# Fitting a Minibinder to a Neisseria Phage Associated Protein

The surface covered by the binder consists mostly of β-strands, with nonpolar side chains, exposed backbone edges and a few charged groups, bordered by loops. It belongs to a phage associated protein from Neisseria, and the sequence here may be one domain of that protein. The binder has 64 residues in three helices.

Target sequence: MKMIARVTGMKRSKGITEKGQSYDSTKLFIEIQFPESQDMCGFATQEFTYGTYENYEKLLASGVKMPFKAEIDFDFVTTGKVVKQIVTNVVPVFEKPKNS

Starting binder sequence: SLEAMLEDMDADLLRQLREILRVFAYHFERGARAGGEDAEIQRRTYEETMRILRRVERILRAMS

Backbone model:
């Protein structure tokens, strides 16, 4: 699936837990509008997994600044008990600067 | 892919997915209605999301 969305943040993590489990990821935080209801409104930042730790630096090297607009390829996957949101590709959309 | 996994998902996973897809469908519908150069991508993704959502709901009805 593909969307145009605003990425409001990202983080990376890589290491081994005290129990010896390895972790290696980049997380993107993408703004999604909630339906208006009694129980929710406004916007929420949804967490998506975007590959490994290395994708953080590759995306920074492309020249993005937070927040940025992008064309995003995404999917939903399961590990058996939860549904997870993943990003498989990010193409930043650079807008013309103002007052520079 | 998500569509390939739907028939293997249990009811709890399908209910989680249903709620996620409902939120995302609203988001994409709003993006499509806003118009402009991005509206076509958001409209196509809205339609894809709704197709999957209808399938999830159909599977859940068959489980009840």
């Amino acid at each position: 699936m593909k969307m145009i969305a605003r990425v409001t943040g990202m983080k990376r993590s890589k290491g081994i837990t005290e129990k010896g489990q390895s972790y290696d990821s980049t997380k993107l935080f993408i703004e999604i509008q909630f339906p208006e209801s009694q129980d929710m409104c406004g916007f929420a930042t949804q967490e998506f997994t975007y590959g490994t730790y290395e994708n953080y630096e590759k995306l920074l090297a492309s020249g993005v600044k937070m927040p940025f607009k992008a064309e995003i390829d995404f999917d939903f996957v399961t590990t058996g008990k939860v549904v997870k949101q993943i990003v498989t590709n990010v193409v930043p959309v650079f807008e013309k600067p103002k007052n520079s | 892919s998500l569509e390939a996994m739907l028939e293997d998902m249990d009811a709890d996973l399908l209910r989680q997915l249903r709620e996620i897809l409902r939120v995302f469908a609203y988001h994409f519908e709003r993006g499509a209605r806003a118009g402009g150069e991005d509206a076509e991508i958001q409209r196509r993704t809205y339609e894809e999301t709704m197709r999957i959502l209808r399938r999830v709901e159909r599977i859940l009805r068959a489980m009840s």

Structures and outcomes alike are computed rather than measured, with each mutation's effect inferred from how a predictive model rates the interface. Every design is made from, and compared with, the best one so far, called the parent sequence. Mutations always refer to the binder.

## Helix 2 and the strands beneath it

The first design combines L17H in helix 2 with Q42E in helix 3, and comes out behind in the prediction. Leucine 17 touches target F76 and V83, whereas the more polar histidine reaches only F76, and binder I20 loses both. Glutamate 42 retains glutamine's hydrogen bond to the backbone of target I4. Either mutation could be responsible.

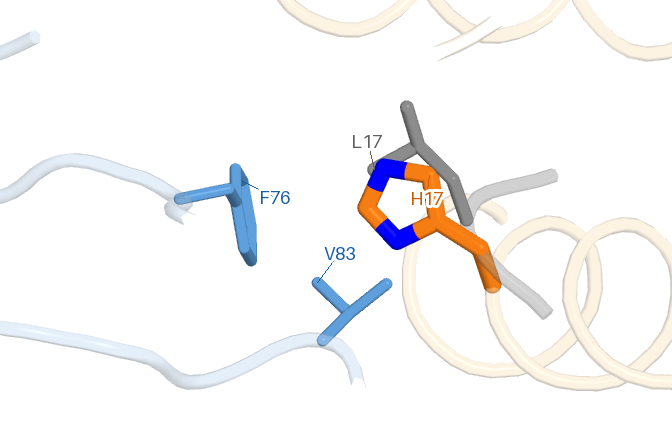
L17H beside target F76 and V83, with the old side chain gray, the new one orange and target residues blue. In every panel, a dashed line is a polar contact in that particular model; the text counts only contacts that most of the models share.

D8G with L13H comes out ahead. Position 8, in helix 1, has no steady target contact either way. In helix 2, leucine 13 rests against target K81 and V82, while histidine meets T78, V82 and V83 and hydrogen-bonds to the G80 backbone. A polar ring plausibly suits this loop edge, although its effect is not isolated. Both mutations enter the parent sequence.

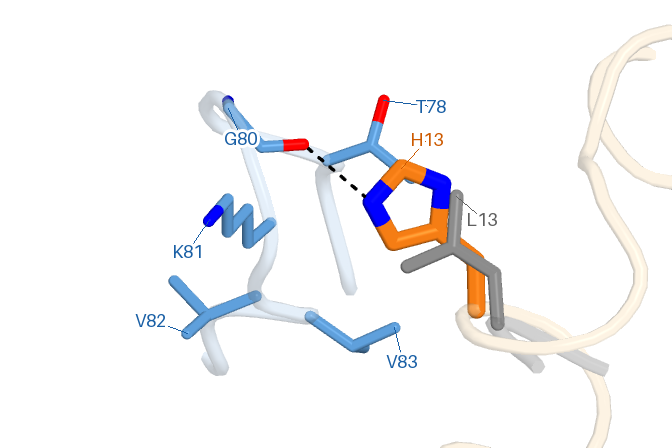
L13H with target T78, G80, K81, V82 and V83.

Q42Y leaves the prediction about level and is not kept. Tyrosine preserves the hydrogen bond to the target's I4 backbone while giving up glutamine's packing against that residue. The position evidently has room for a large neutral side chain.

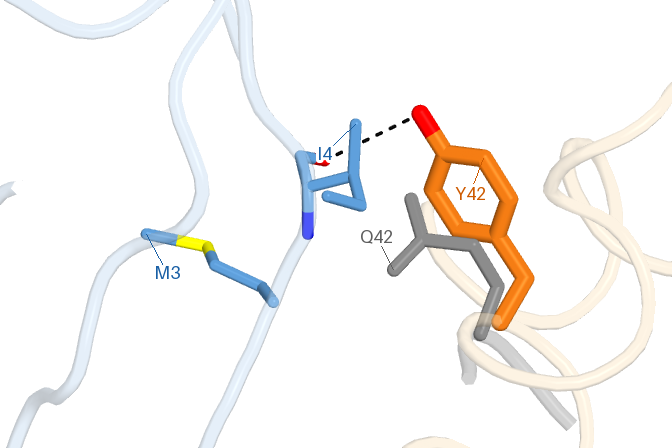
Q42Y next to target M3 and I4.

Pairing I20R with Q42T puts the design far behind. Isoleucine 20, in helix 2, covers target F76 and V83. Arginine stays against V83 and hydrogen-bonds to its backbone and to Q85, but leaves F76, while the short threonine 42 loses hold of target I4. The new polar bonds apparently cannot offset the combined losses.

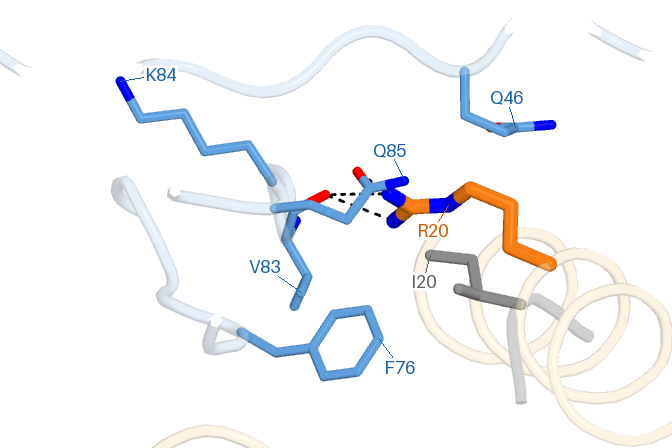
I20R among target Q46, F76, V83, K84 and Q85.

With F24L, the prediction hardly moves, and the parent sequence stands. Phenylalanine 24, midway along helix 2, sits among target I32, F48, F74 and F76, and leucine reaches only I32 and F76. A smaller nonpolar residue seems sufficient here.

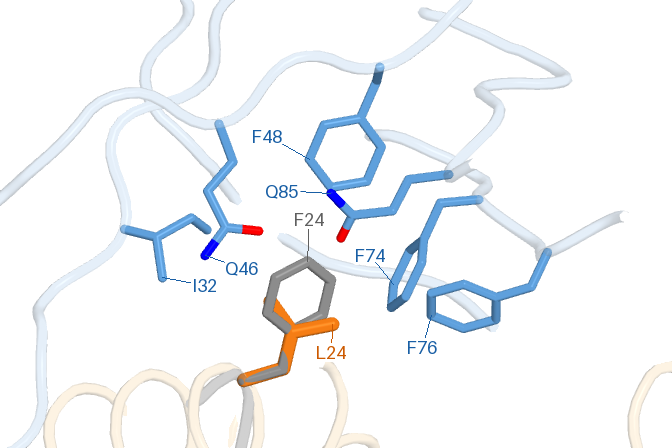
F24L amid target I32, Q46, F48, F74, F76 and Q85.

## Helix 3 at the target's N-terminal strand, and the neighboring core

A design carrying L21G and T45S falls far behind. Glycine removes the contact between helix 2 residue 21 and target F76, and may also destabilize the helix. In helix 3, serine keeps threonine's hydrogen bond to the target's K2 backbone but, lacking the methyl group, no longer nestles against K2 and F74. Both mutations strip away nonpolar surface.

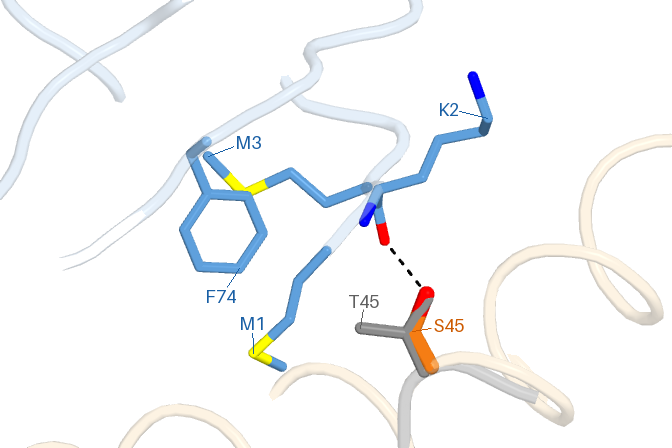
T45S with target M1, K2, M3 and F74.

Q42E on its own also lands far behind. The hydrogen bond to the target's I4 backbone survives, but packing against I4 goes, and binder L2 and H13 lose target F76 and T78, respectively. Since tyrosine gives up the same I4 packing without penalty, the negative charge is the likelier problem.

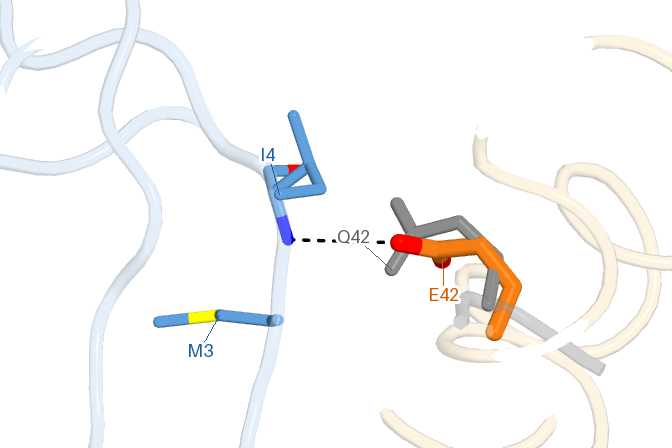
Q42E beside target M3 and I4.

I20V together with F28E, both in helix 2, comes out behind. Valine 20 holds target F76 but trades V83 for Q85. Phenylalanine 28 lies against target M3 and F74, whereas glutamate keeps only M3, and binder F24 slips off target I32 and F48. A carboxylate probably suits this oily patch poorly, though the valine may contribute.

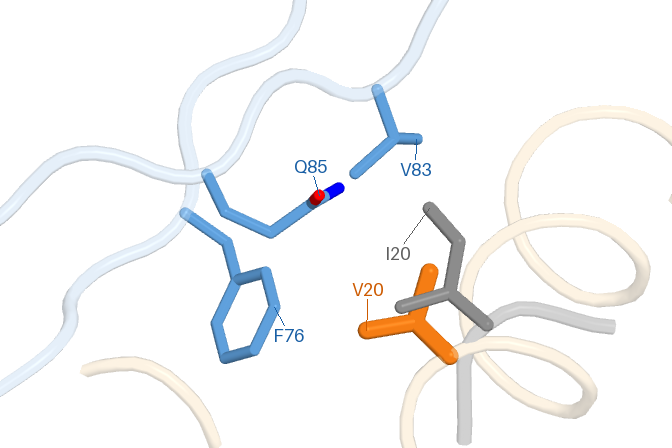
I20V near target F76, V83 and Q85.

## Around the target's D75–V83 hairpin and its neighbors

M5R, in helix 1, moves the design ahead in the prediction. Methionine simply leans on target V77, whereas arginine forms a salt bridge with D75 and a hydrogen bond to the F76 backbone. Its long, positively charged side chain can satisfy both partners, which likely explains the gain. R5 joins the parent sequence.

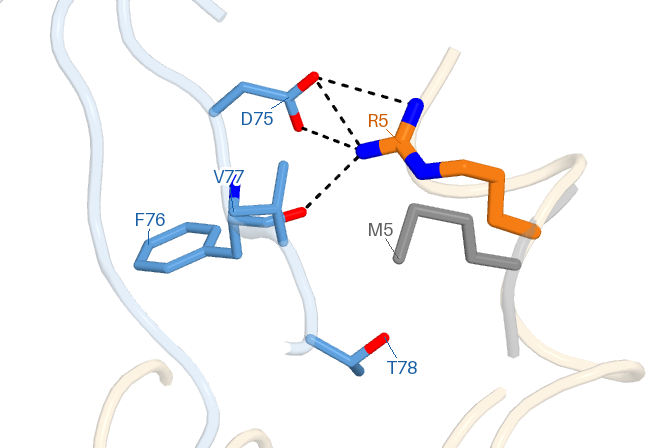
M5R with target D75, F76, V77 and T78.

The combination of Q16I and T49W ends up far behind. Glutamine 16, in helix 2, hydrogen-bonds to the backbone of target K81 and V83, which an isoleucine side chain cannot do. Threonine 49, in helix 3, only grazes target M1, while tryptophan contacts M1 and F74 and bonds to the K2 backbone. Binder I20 and L21 both lose target F76, so the added bulk may displace the core.

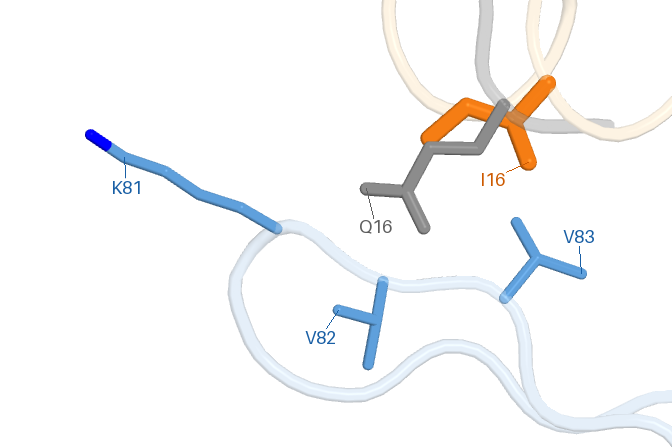
Q16I alongside target K81, V82 and V83.

E7P plus I20M yields roughly a tie and is set aside. Position 7, in helix 1, makes no lasting target contact before or after. Methionine 20 preserves isoleucine's contacts with target F76 and V83 and extends to Q85, consistent with a site that accepts different nonpolar shapes.

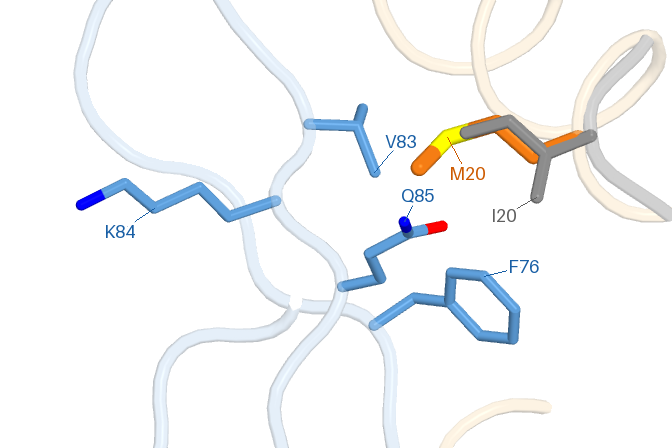
I20M with target F76, V83, K84 and Q85.

I20L with I41L likewise comes out about even, leaving the parent sequence unchanged. Leucine 20 still covers target F76 and V83, and leucine 41, in helix 3, still lies along target K2, M3 and I4. Both swaps conserve size and nonpolar character.

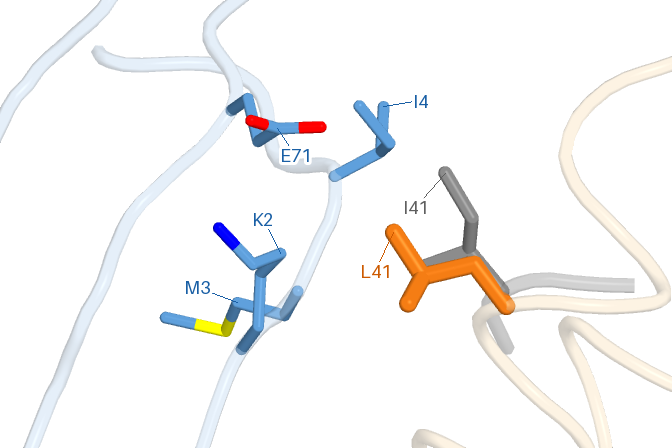
I41L against target K2, M3, I4 and E71.

The prediction places L2R with H13W far behind. In helix 1, residue 2 exchanges contact with target F76 for a salt bridge to D75, while binder R5 loses its bonds to both. Tryptophan 13 spreads over more of the hairpin and bonds to the backbone of target V82 instead of G80. The arginines may compete for one aspartate, or the larger ring may shift the binder.

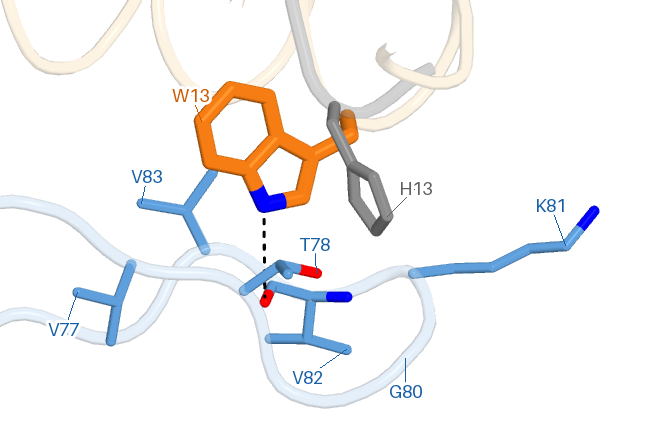
H13W with target V77, T78, G80, K81, V82 and V83.

L17F drops the design far behind, even though it is a nonpolar swap. Phenylalanine adds target V83 to leucine's contact with F76, but binder R5 loses its salt bridge to target D75 and its hydrogen bond to F76. The ring probably forces an adjustment that costs more than the extra contact provides.

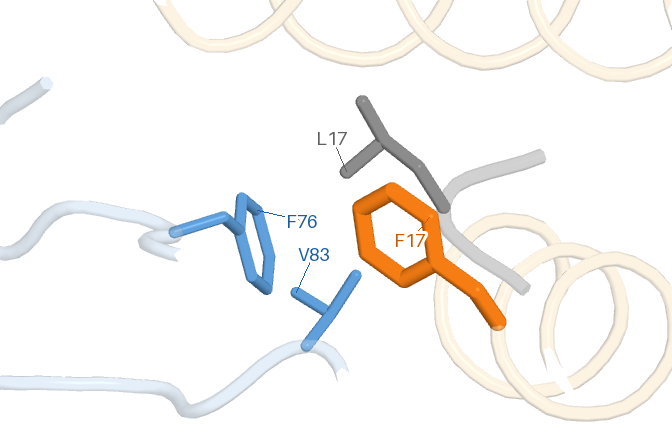
L17F beside target F76 and V83.

L2K comes out behind. Leucine 2 helps cover target F76, whereas lysine leaves that ring and only brushes M1. Arginine at this position also abandons F76, suggesting that nonpolar cover is more useful here than positive charge.

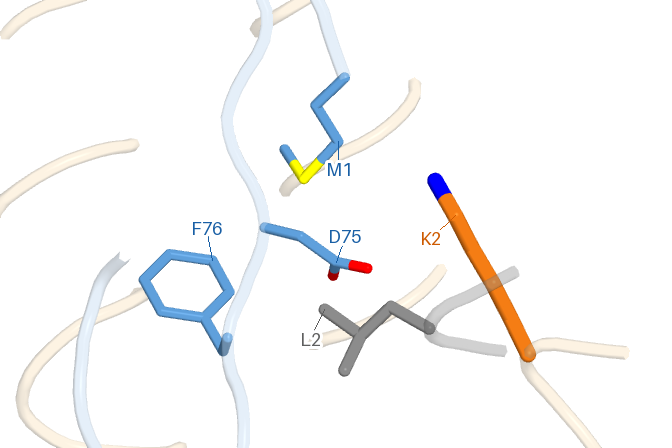
L2K near target M1, D75 and F76.

## The target's N-terminal strand and the I32–Q46 region

Q42E paired with T45L is far behind in the prediction. Glutamate 42 loses the hydrogen bond to target I4 and scarcely reaches it. Leucine 45 touches target K2 and M3, but gives up threonine's K2 backbone bond and F74 contact. Because Q42E is costly alone, the leucine's share is uncertain.

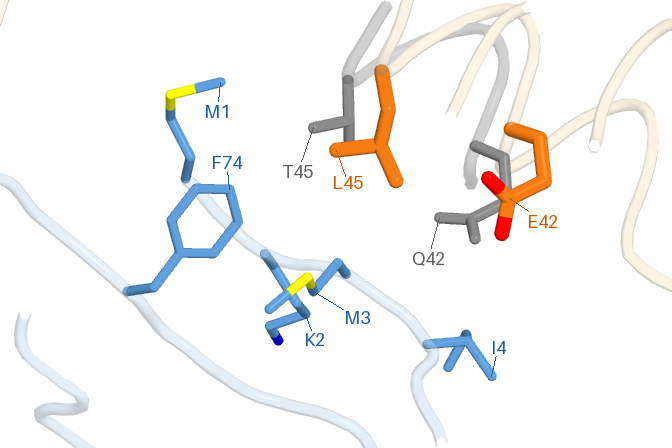
T45L and Q42E with target M1, K2, M3, I4 and F74.

L21F with T45F also trails by a wide margin. Phenylalanine 21 keeps target F76 and adds M1. Phenylalanine 45 lies along target K2, M3 and I4, but loses the K2 hydrogen bond and F74, while binder I20 loses target V83. The two rings may crowd the interface.

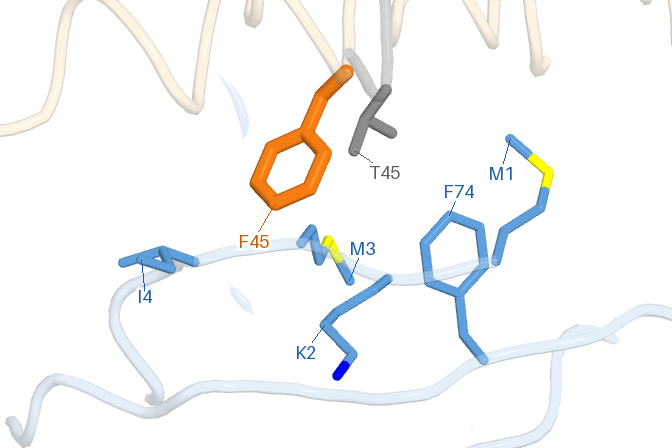
T45F among target M1, K2, M3, I4 and F74.

V23Y with D38R comes out about level and is not carried forward. Valine 23, in helix 2, touches target F34 and P35, and tyrosine extends this to I32 and Q46. In helix 3, arginine 38 keeps target I4 and gains V93, but forfeits aspartate's salt bridge with K69. A gain and a loss may cancel, or both may be minor.

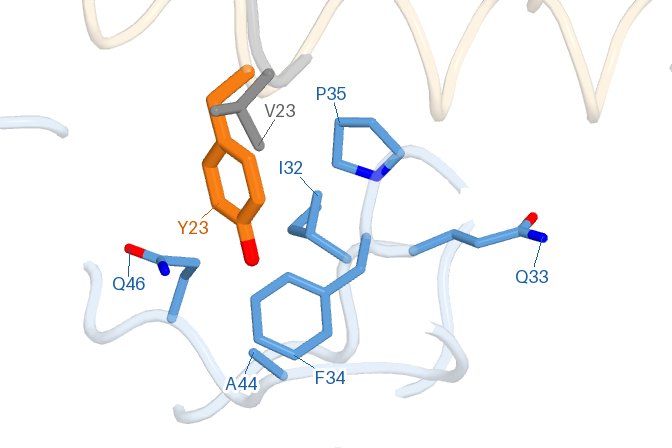
V23Y with target I32, Q33, F34, P35, A44 and Q46.

V23F with Q42M comes out ahead, and both are kept. Phenylalanine 23 leaves target P35 but retains F34 and reaches I32, A44 and Q46. Methionine 42 exchanges glutamine's backbone hydrogen bond for nonpolar contact with target M3 and I4, while binder H27 gains a bond to the I4 backbone. Better nonpolar coverage is a plausible cause, though neither mutation is tested alone.

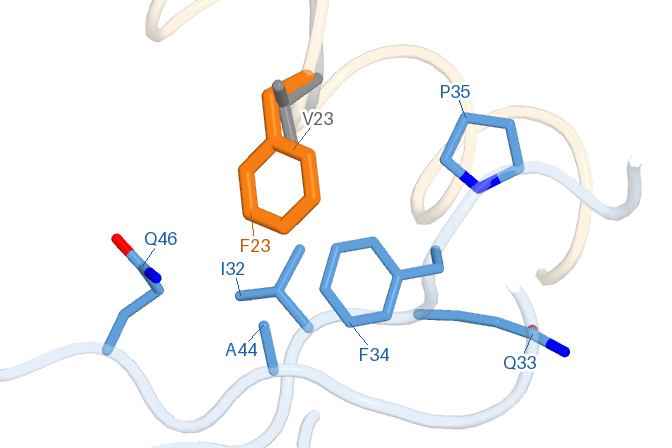
V23F with target I32, Q33, F34, P35, A44 and Q46.

## The interface as a whole

The best design carries M5R, D8G, L13H, V23F and Q42M. It is far ahead of the start in the prediction, and its interface is modelled with confidence.

Final binder sequence: SLEARLEGMDADHLRQLREILRFFAYHFERGARAGGEDAEIMRRTYEETMRILRRVERILRAMS

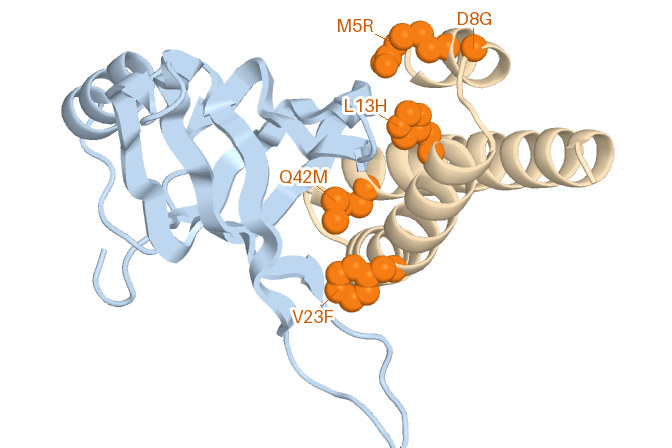
The whole final complex, with the target pale blue, the binder pale orange and side chains that differ from the start as orange spheres.

The predictions favor a nonpolar core around target F76, supplied by binder positions 2, 17, 20, 21 and 24. Leucine is the preferred residue among those tried at 2, 17 and 21. Position 20 accepts isoleucine, leucine or methionine, and 24 accepts phenylalanine or leucine. Beside this core, the best design places binder F23 against target I32 and F34, F28 against M3 and F74, and I41 along the N-terminal strand.

At the rim, the predictions favor well-placed polar partners: binder R5 for target D75 and the F76 backbone, H13 and Q16 for the hairpin backbone, and T45 for the K2 backbone. Position 42 does well with a sizable neutral side chain. The evidence for R5 is direct, while that for 13, 16, 23, 28 and 45 comes from paired mutations.

The clearest things to avoid are glutamate at 42, phenylalanine at 17 and lysine at 2. More broadly, the predictions disfavor uncovering target F76, or adding bulk that gains contacts at the expense of established polar bonds.